A tyrosine sits among the helices that form this site on the target, a STAS/SEC14 domain-containing protein from the PVC group of bacteria. The binder is a 93-residue minibinder. All structures and binding effects here come from computation, not measurement.

Target sequence: MRVTYNEEQRFIETSIIGLLDMEAVERGLVEMNTVMDRYDCRQVLYDLTQAELGLETHEIYFIPKLLKESGNMIVKRAVIFSPDDEQDMAFFETVAANQGLTVQIFTERKAALDWLLA

Starting binder: QKNSKIIKLLNTEFAKLFLALMKKNPDEDFSDDFDDFFELLEKNPELYEEFQRLKKLKDNLTEEERELFKKAFNEFLRDYQEFRKKEKERKKQ

Folding the sequences together gives this model.
Amino acid sequence: MRVTYNEEQRFIETSIIGLLDMEAVERGLVEMNTVMDRYDCRQVLYDLTQAELGLETHEIYFIPKLLKESGNMIVKRAVIFSPDDEQDMAFFETVAANQGLTVQIFTERKAALDWLLA
Amino acid sequence: QKNSKIIKLLNTEFAKLFLALMKKNPDEDFSDDFDDFFELLEKNPELYEEFQRLKKLKDNLTEEERELFKKAFNEFLRDYQEFRKKEKERKKQ
Repeated sequence: MRVTYNEEQRFIETSIIGLLDMEAVERGLVEMNTVMDRYDCRQVLYDLTQAELGLETHEIYFIPKLLKESGNMIVKRAVIFSPDDEQDMAFFETVAANQGLTVQIFTERKAALDWLLA
Repeated sequence: QKNSKIIKLLNTEFAKLFLALMKKNPDEDFSDDFDDFFELLEKNPELYEEFQRLKKLKDNLTEEERELFKKAFNEFLRDYQEFRKKEKERKKQ
């Protein structure tokens, strides 16, 4: 998991390379809470285009609930995904919206940033 | 004191079973009603044994716990229906 902070545009970029299973999601959540506090920033771009999604559909269903339980509903998350993961990511987006999270999914970085920074 | 851990576990296991059924029956219509889930299982006998195990655990819940389970599982069914509807709309574009 690689994390950078863009000072000019004030967003955190998180790139995940390799296996993203439920254990990696849980650890990444703890780390991201620390990073968001460090930079006082609640705008995050997730780049999952090089991630291998090792998540079963039931695990995907419960990730939004985990995010909600971790306590910061004001985090805005743009998620860039590989087209091969479209169904999993669409399910995630639907559940996240119904949990009241601010999340959108994208296949292109420019669209993701346009939405995140608007 | 509520036993939220057992309810969460059961909802996870029932969600897994439901998703396995939908994978085998991708065009099947379903209701938000838990009882119609049983009819889908009759078409998939390999999953029926796991359903019976989970049903025994669900039936051992108190009345209050069963209502919390049903509420959480009905929420899952509604979210899945909404996802299926959005997927159909996306594929039309």

That tyrosine is the target's Tyr61, and it meets binder helix 4, as do target Phe91, Thr94 and Asn98. Binder helix 1 lies against target Thr57, His58 and Phe62. Each design is compared with the parent, the best design so far, and its replacements are all in the binder.

## Design 1: position 82

Problem: What does changing glutamate 82 to tyrosine do in helix 4?

Solution: It brings a predicted loss, so the parent stays. Glu82 rests on target Thr94 and hydrogen-bonds to Asn98, whereas the variant cannot be placed reliably. A rigid ring may be a poor substitute for a flexible polar side chain here.

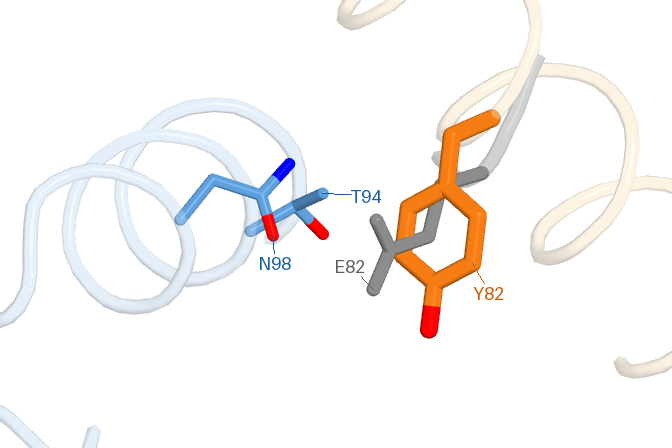
Glutamate 82 to tyrosine beside target Thr94 and Asn98, with the old side chain gray, the new one orange and target residues blue. These views use one predicted model apiece and draw its polar contacts as dashes; a bond that most other predictions lack is treated as absent in the text.

## Design 2: position 15

Problem: How does helix 1 respond to changing alanine 15 to valine?

Solution: A predicted gain makes this the new parent. Ala15 has no lasting contact, but Val15 reaches target His58 and Phe62. Its extra methyl groups probably fill space against those rings.

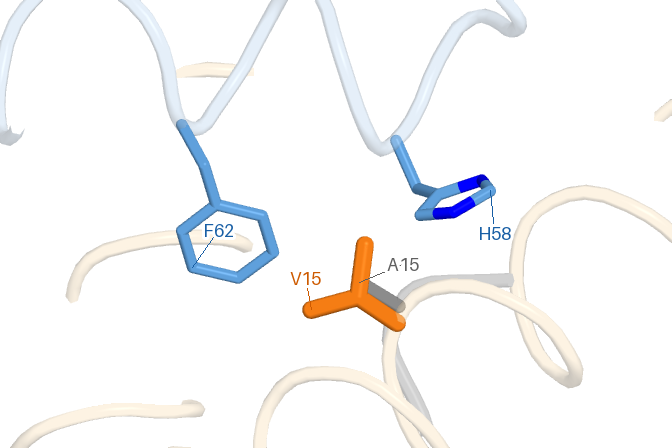
Alanine 15 to valine, with target His58 and Phe62.

## Design 3: positions 11, 76 and 79

Problem: What follows from asparagine 11 to phenylalanine, phenylalanine 76 to proline and aspartate 79 to glutamine?

Solution: The predicted loss is large, and no dependable binding mode emerges. In the parent, Asn11 grazes target Phe62. Phe76 and Asp79 both lie against target Tyr61, with Phe76 also making a backbone hydrogen bond to it and Asp79 bonding to target Asn98. Proline tends to disrupt helices, making it a suspect, though the effects cannot be separated.

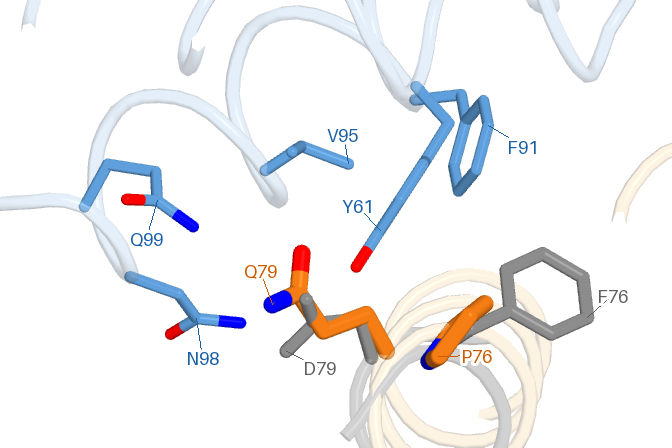
Aspartate 79 to glutamine and phenylalanine 76 to proline, with target Tyr61, Phe91, Val95, Asn98 and Gln99.

## Design 4: positions 79, 87 and 91

Problem: How does helix 4 fare with aspartate 79 to serine, glutamate 87 to lysine and lysine 91 to arginine?

Solution: Together they give a predicted loss. Ser79 keeps the hydrogen bond to target Asn98 but no longer leans on Tyr61. Lys87 turns a glancing contact with target Gln87 into packing and a hydrogen bond, while Arg91 finds no steady partner. Binder Arg90 also stops packing against target Glu86. The lost packing may outweigh the new bond.

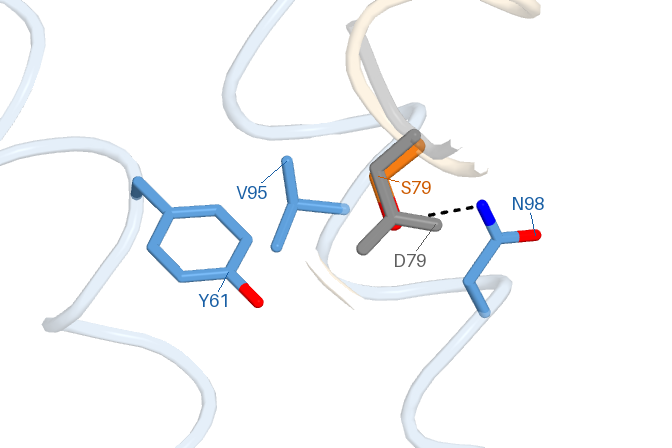
Aspartate 79 to serine, with target Tyr61, Val95 and Asn98.

## Design 5: positions 12, 79 and 90

Problem: What comes of threonine 12 to phenylalanine, aspartate 79 to leucine and arginine 90 to tyrosine?

Solution: A large predicted loss results, with the binder's placement left uncertain. The parent's Thr12 touches target Phe62, Asp79 hydrogen-bonds to target Asn98, and Arg90 forms a salt bridge with target Glu86. Leucine cannot supply that bond, nor tyrosine that charge, so both may contribute.

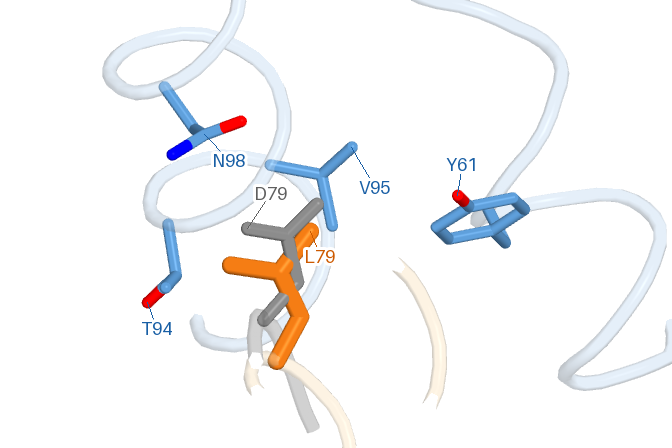
Aspartate 79 to leucine, with target Tyr61, Thr94, Val95 and Asn98.

## Design 6: positions 16, 83 and 91

Problem: What is the effect of lysine 16 to tryptophan, phenylalanine 83 to tyrosine and lysine 91 to asparagine?

Solution: The set is a predicted loss. Trp16 still meets target His58, Tyr83 still covers target Ala90 and Phe91, and Asn91 gives up a faint touch on target Gln87. Elsewhere, binder Glu87 gains a hydrogen bond to Gln87 and binder Tyr80 slips off Phe91. These small shifts do not clearly explain the result.

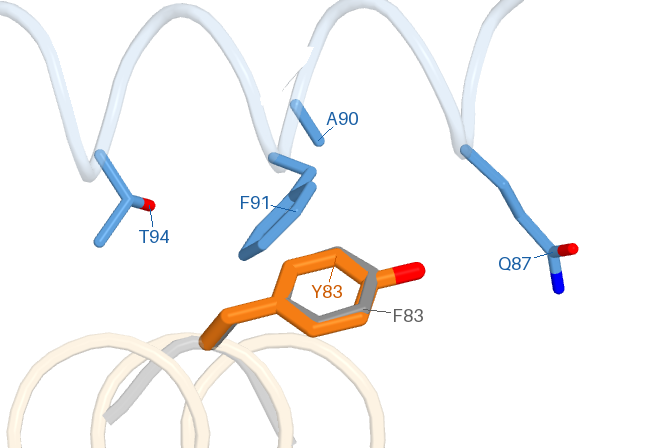
Phenylalanine 83 to tyrosine, with target Gln87, Ala90, Phe91 and Thr94.

## Design 7: positions 11, 19 and 21

Problem: How does helix 1 fare with asparagine 11 to leucine, leucine 19 to phenylalanine and leucine 21 to threonine?

Solution: The trio earns a predicted gain and is carried forward. Leu11 settles against target Phe62, which asparagine only brushes. Phe19 keeps leucine's contacts with target Thr57 and His58 and extends to Phe91. Position 21 stays clear of the target, and binder Arg90 loses its packing on target Glu86. Broader nonpolar contact is a plausible cause, though no replacement is tested alone.

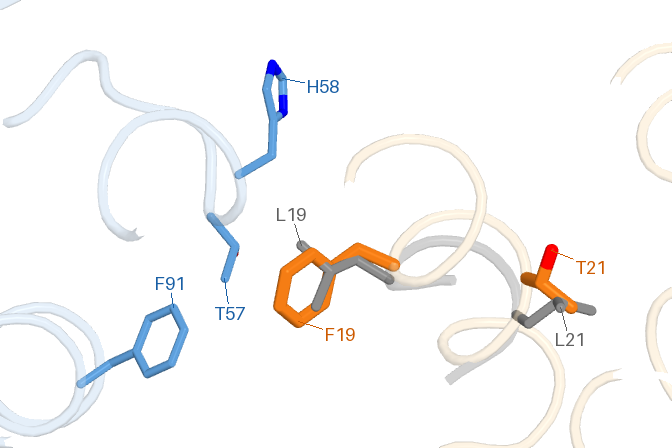
Leucine 19 to phenylalanine and leucine 21 to threonine, with target Thr57, His58 and Phe91.

## Design 8: position 82

Problem: What happens on changing glutamate 82 to glutamine?

Solution: Predicted binding is essentially unchanged, and the parent is retained. Gln82 makes the same contact with target Thr94 and also hydrogen-bonds to Asn98. Taken with the tyrosine result, this suggests that shape and hydrogen bonding matter more here than charge.

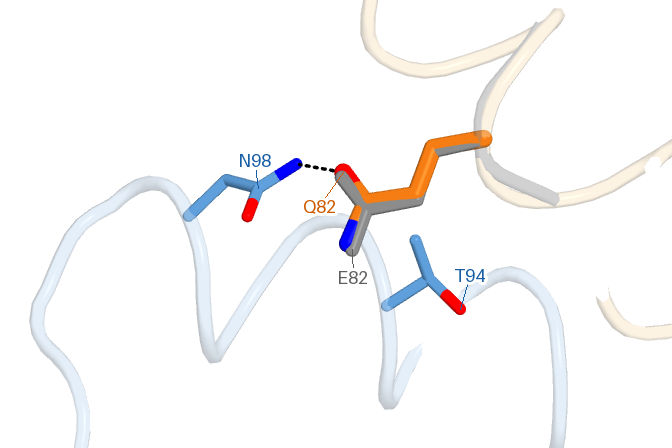
Glutamate 82 to glutamine, with target Thr94 and Asn98.

## Design 9: positions 11, 76 and 80

Problem: Where do leucine 11 to valine, phenylalanine 76 to tyrosine and tyrosine 80 to serine lead?

Solution: They lead to a large predicted loss and no trustworthy model of the complex. The parent sets Leu11 against target Phe62, Phe76 against target Tyr61, and Tyr80 lightly against target Phe91. Two side chains shrink and one gains a hydroxyl, and any of these changes could upset the fit.

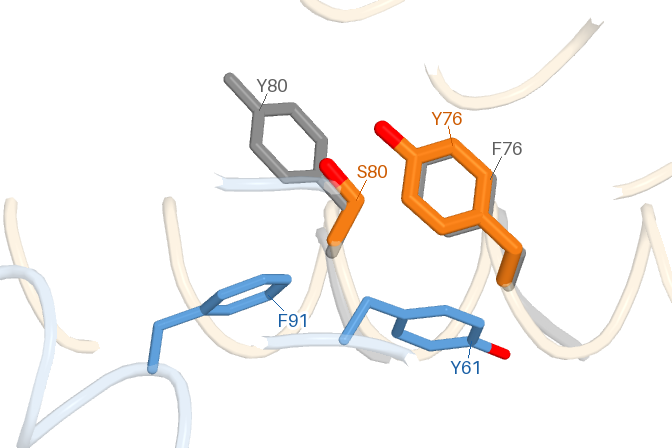
Phenylalanine 76 to tyrosine and tyrosine 80 to serine, with target Tyr61 and Phe91.

## Design 10: positions 75, 76 and 90

Problem: How does helix 4 take glutamate 75 to lysine, phenylalanine 76 to tryptophan and arginine 90 to glutamine?

Solution: The outcome is a large predicted loss, without a reliable placement. Glu75 forms a salt bridge with target Lys65 and a hydrogen bond to Gln99, so lysine would bring like charges together. Tryptophan may crowd target Tyr61, while Arg90 has only a marginal contact with target Glu86 to lose. Each replacement's share is unknown.

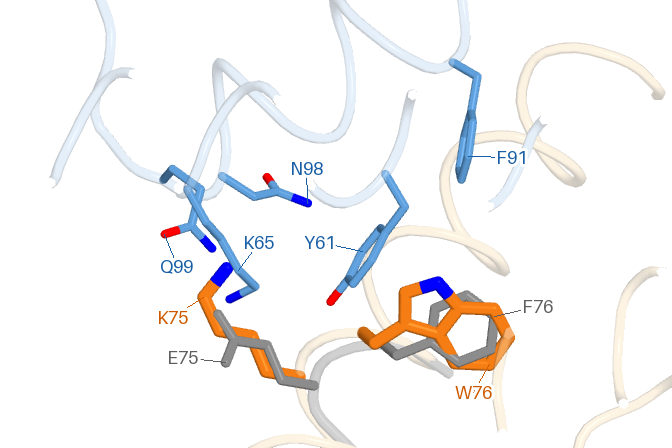
Glutamate 75 to lysine and phenylalanine 76 to tryptophan, laid onto the parent's pose, with target Tyr61, Lys65, Phe91, Asn98 and Gln99.

## Design 11: position 76

Problem: What does phenylalanine 76 to tyrosine do alone?

Solution: This one replacement causes a large predicted loss. Tyr76 keeps both the packing and the backbone hydrogen bond with target Tyr61, so the contacts do not explain it. Perhaps the space suits phenylalanine too closely to accept a hydroxyl. This change could be enough to account for design 9.

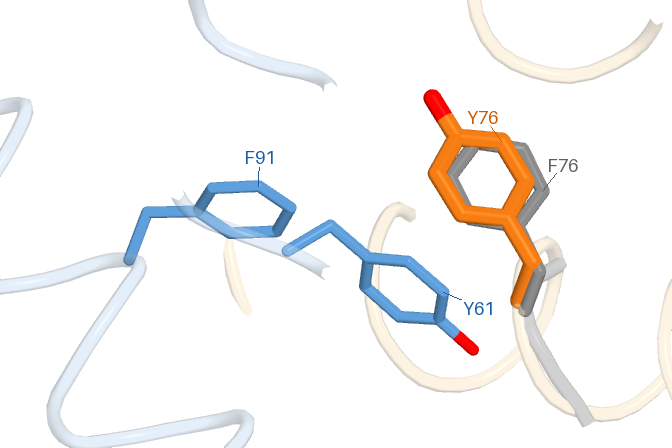
Phenylalanine 76 to tyrosine, with target Tyr61 and Phe91.

## Design 12: positions 12, 62 and 83

Problem: What results from threonine 12 to lysine, threonine 62 to serine and phenylalanine 83 to tryptophan?

Solution: The combination yields a predicted gain and becomes the parent. Lys12 touches target Phe62 as threonine does, and binder position 62, in a loop, stays away from the target. Trp83 keeps the contacts with target Ala90 and Phe91, adds packing on Gln87, and hydrogen-bonds to its backbone, as an indole NH can. Binder Phe30 now meets target Thr57, and binder Arg90 packs against target Glu86 again. Tryptophan looks influential, but this design does not isolate it.

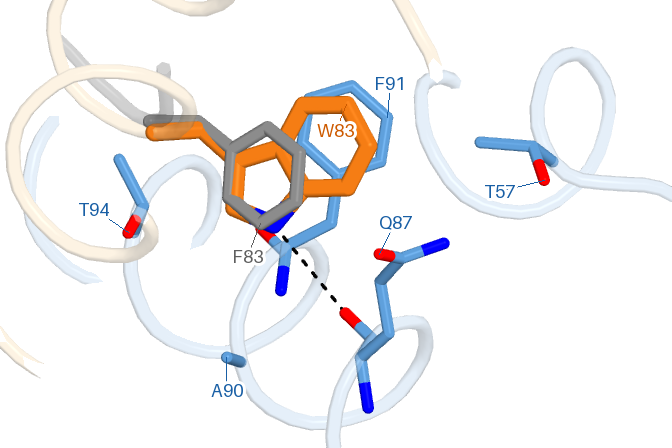
Phenylalanine 83 to tryptophan, with target Thr57, Gln87, Ala90, Phe91 and Thr94.

## Design 13: positions 17, 82 and 83

Problem: What follows from leucine 17 to phenylalanine, glutamate 82 to glutamine and tryptophan 83 to phenylalanine?

Solution: A predicted loss leaves the parent in place. Position 17 has no steady target contact either way, and Gln82 preserves glutamate's contacts. Phe83 touches target Thr94 but gives up Gln87, and binder Phe30 leaves target Thr57. Position 83 is the likeliest cause.

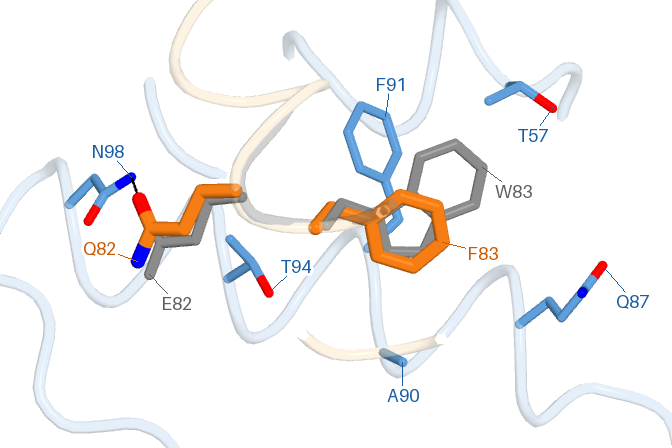
Tryptophan 83 to phenylalanine and glutamate 82 to glutamine, with target Thr57, Gln87, Ala90, Phe91, Thr94 and Asn98.

## Design 14: positions 82, 83 and 87

Problem: How do glutamate 82 to glutamine, tryptophan 83 to phenylalanine and glutamate 87 to glutamine combine?

Solution: They add up to a predicted loss. Position 82 keeps its contacts, and Phe83 again trades target Gln87 for Thr94. Binder Gln87 hydrogen-bonds to target Gln87 and binder Tyr80 meets target Phe91, but binder Phe30 and Arg90 lose their packing on target Thr57 and Glu86, respectively. The new contacts apparently fail to compensate.

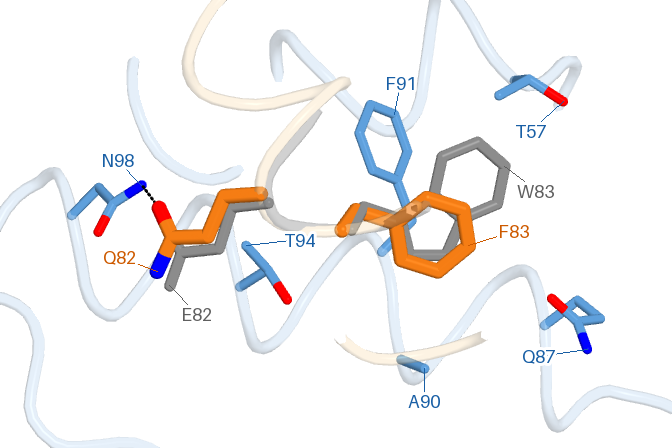
Tryptophan 83 to phenylalanine and glutamate 82 to glutamine, shown with target Thr57, Gln87, Ala90, Phe91, Thr94 and Asn98.

## Design 15: position 76

Problem: What is the effect of phenylalanine 76 to isoleucine?

Solution: It produces a large predicted loss. Ile76 still touches target Tyr61, but the backbone hydrogen bond disappears. So do binder Trp83's bond to target Gln87 and binder Phe30's contact with target Thr57. With proline, tyrosine and tryptophan also appearing only in large predicted losses, phenylalanine's particular shape seems to help seat the binder.

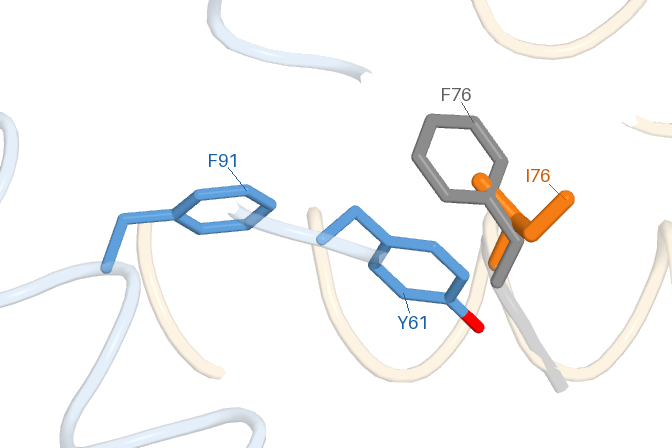
Phenylalanine 76 to isoleucine, with target Tyr61 and Phe91.

## Design 16: position 83

Problem: What does tryptophan 83 to phenylalanine do alone?

Solution: It gives a predicted loss, so tryptophan stays. Phe83 covers target Ala90, Phe91 and Thr94 but loses both the packing and the hydrogen bond at Gln87, and binder Phe30 leaves target Thr57. This isolates tryptophan's benefit, which probably comes from its larger ring and its NH group.

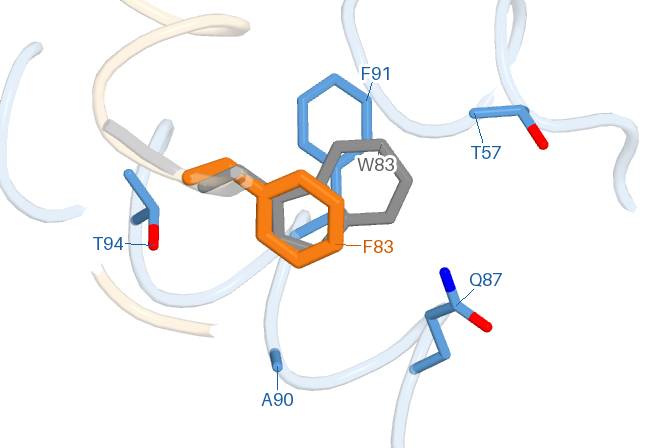
Tryptophan 83 to phenylalanine, with target Thr57, Gln87, Ala90, Phe91 and Thr94.

## What the target wants

Design 12 is the best overall, a large predicted gain over the start with a confidently modelled interface. It carries Leu11, Lys12, Val15, Phe19, Thr21, Ser62 and Trp83.

Final binder: QKNSKIIKLLLKEFVKLFFATMKKNPDEDFSDDFDDFFELLEKNPELYEEFQRLKKLKDNLSEEERELFKKAFNEFLRDYQEWRKKEKERKKQ

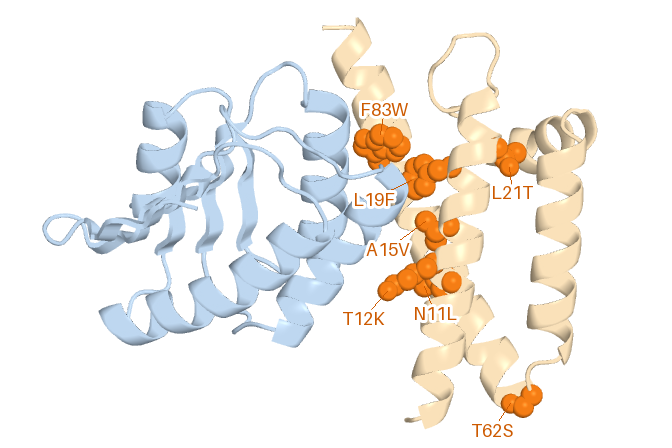
The whole final complex, with the target pale blue, the binder pale orange and side chains that differ from the start as orange spheres.

On binder helix 4, the predictions favor phenylalanine at 76 against target Tyr61, and tryptophan at 83 across target Gln87, Ala90 and Phe91. On helix 1 they favor nonpolar packing against target Thr57, His58, Phe62 and Phe91, from valine at 15 and, judged as a group, leucine at 11 and phenylalanine at 19.

Polar contacts complete the modelled interface. Binder Asp79 hydrogen-bonds to target Tyr61 and Asn98, and either glutamate or glutamine at binder position 82 serves Asn98. Binder Lys8, Glu75 and Arg90 pair with target Glu69, Lys65 and Glu86, respectively, though none is tested alone.

The predictions argue most strongly against replacing binder Phe76, even with tyrosine. They also disfavor tyrosine at 82, phenylalanine in place of Trp83 and, on the weaker evidence of combined replacements, giving up Asp79 or reversing the charge at 75.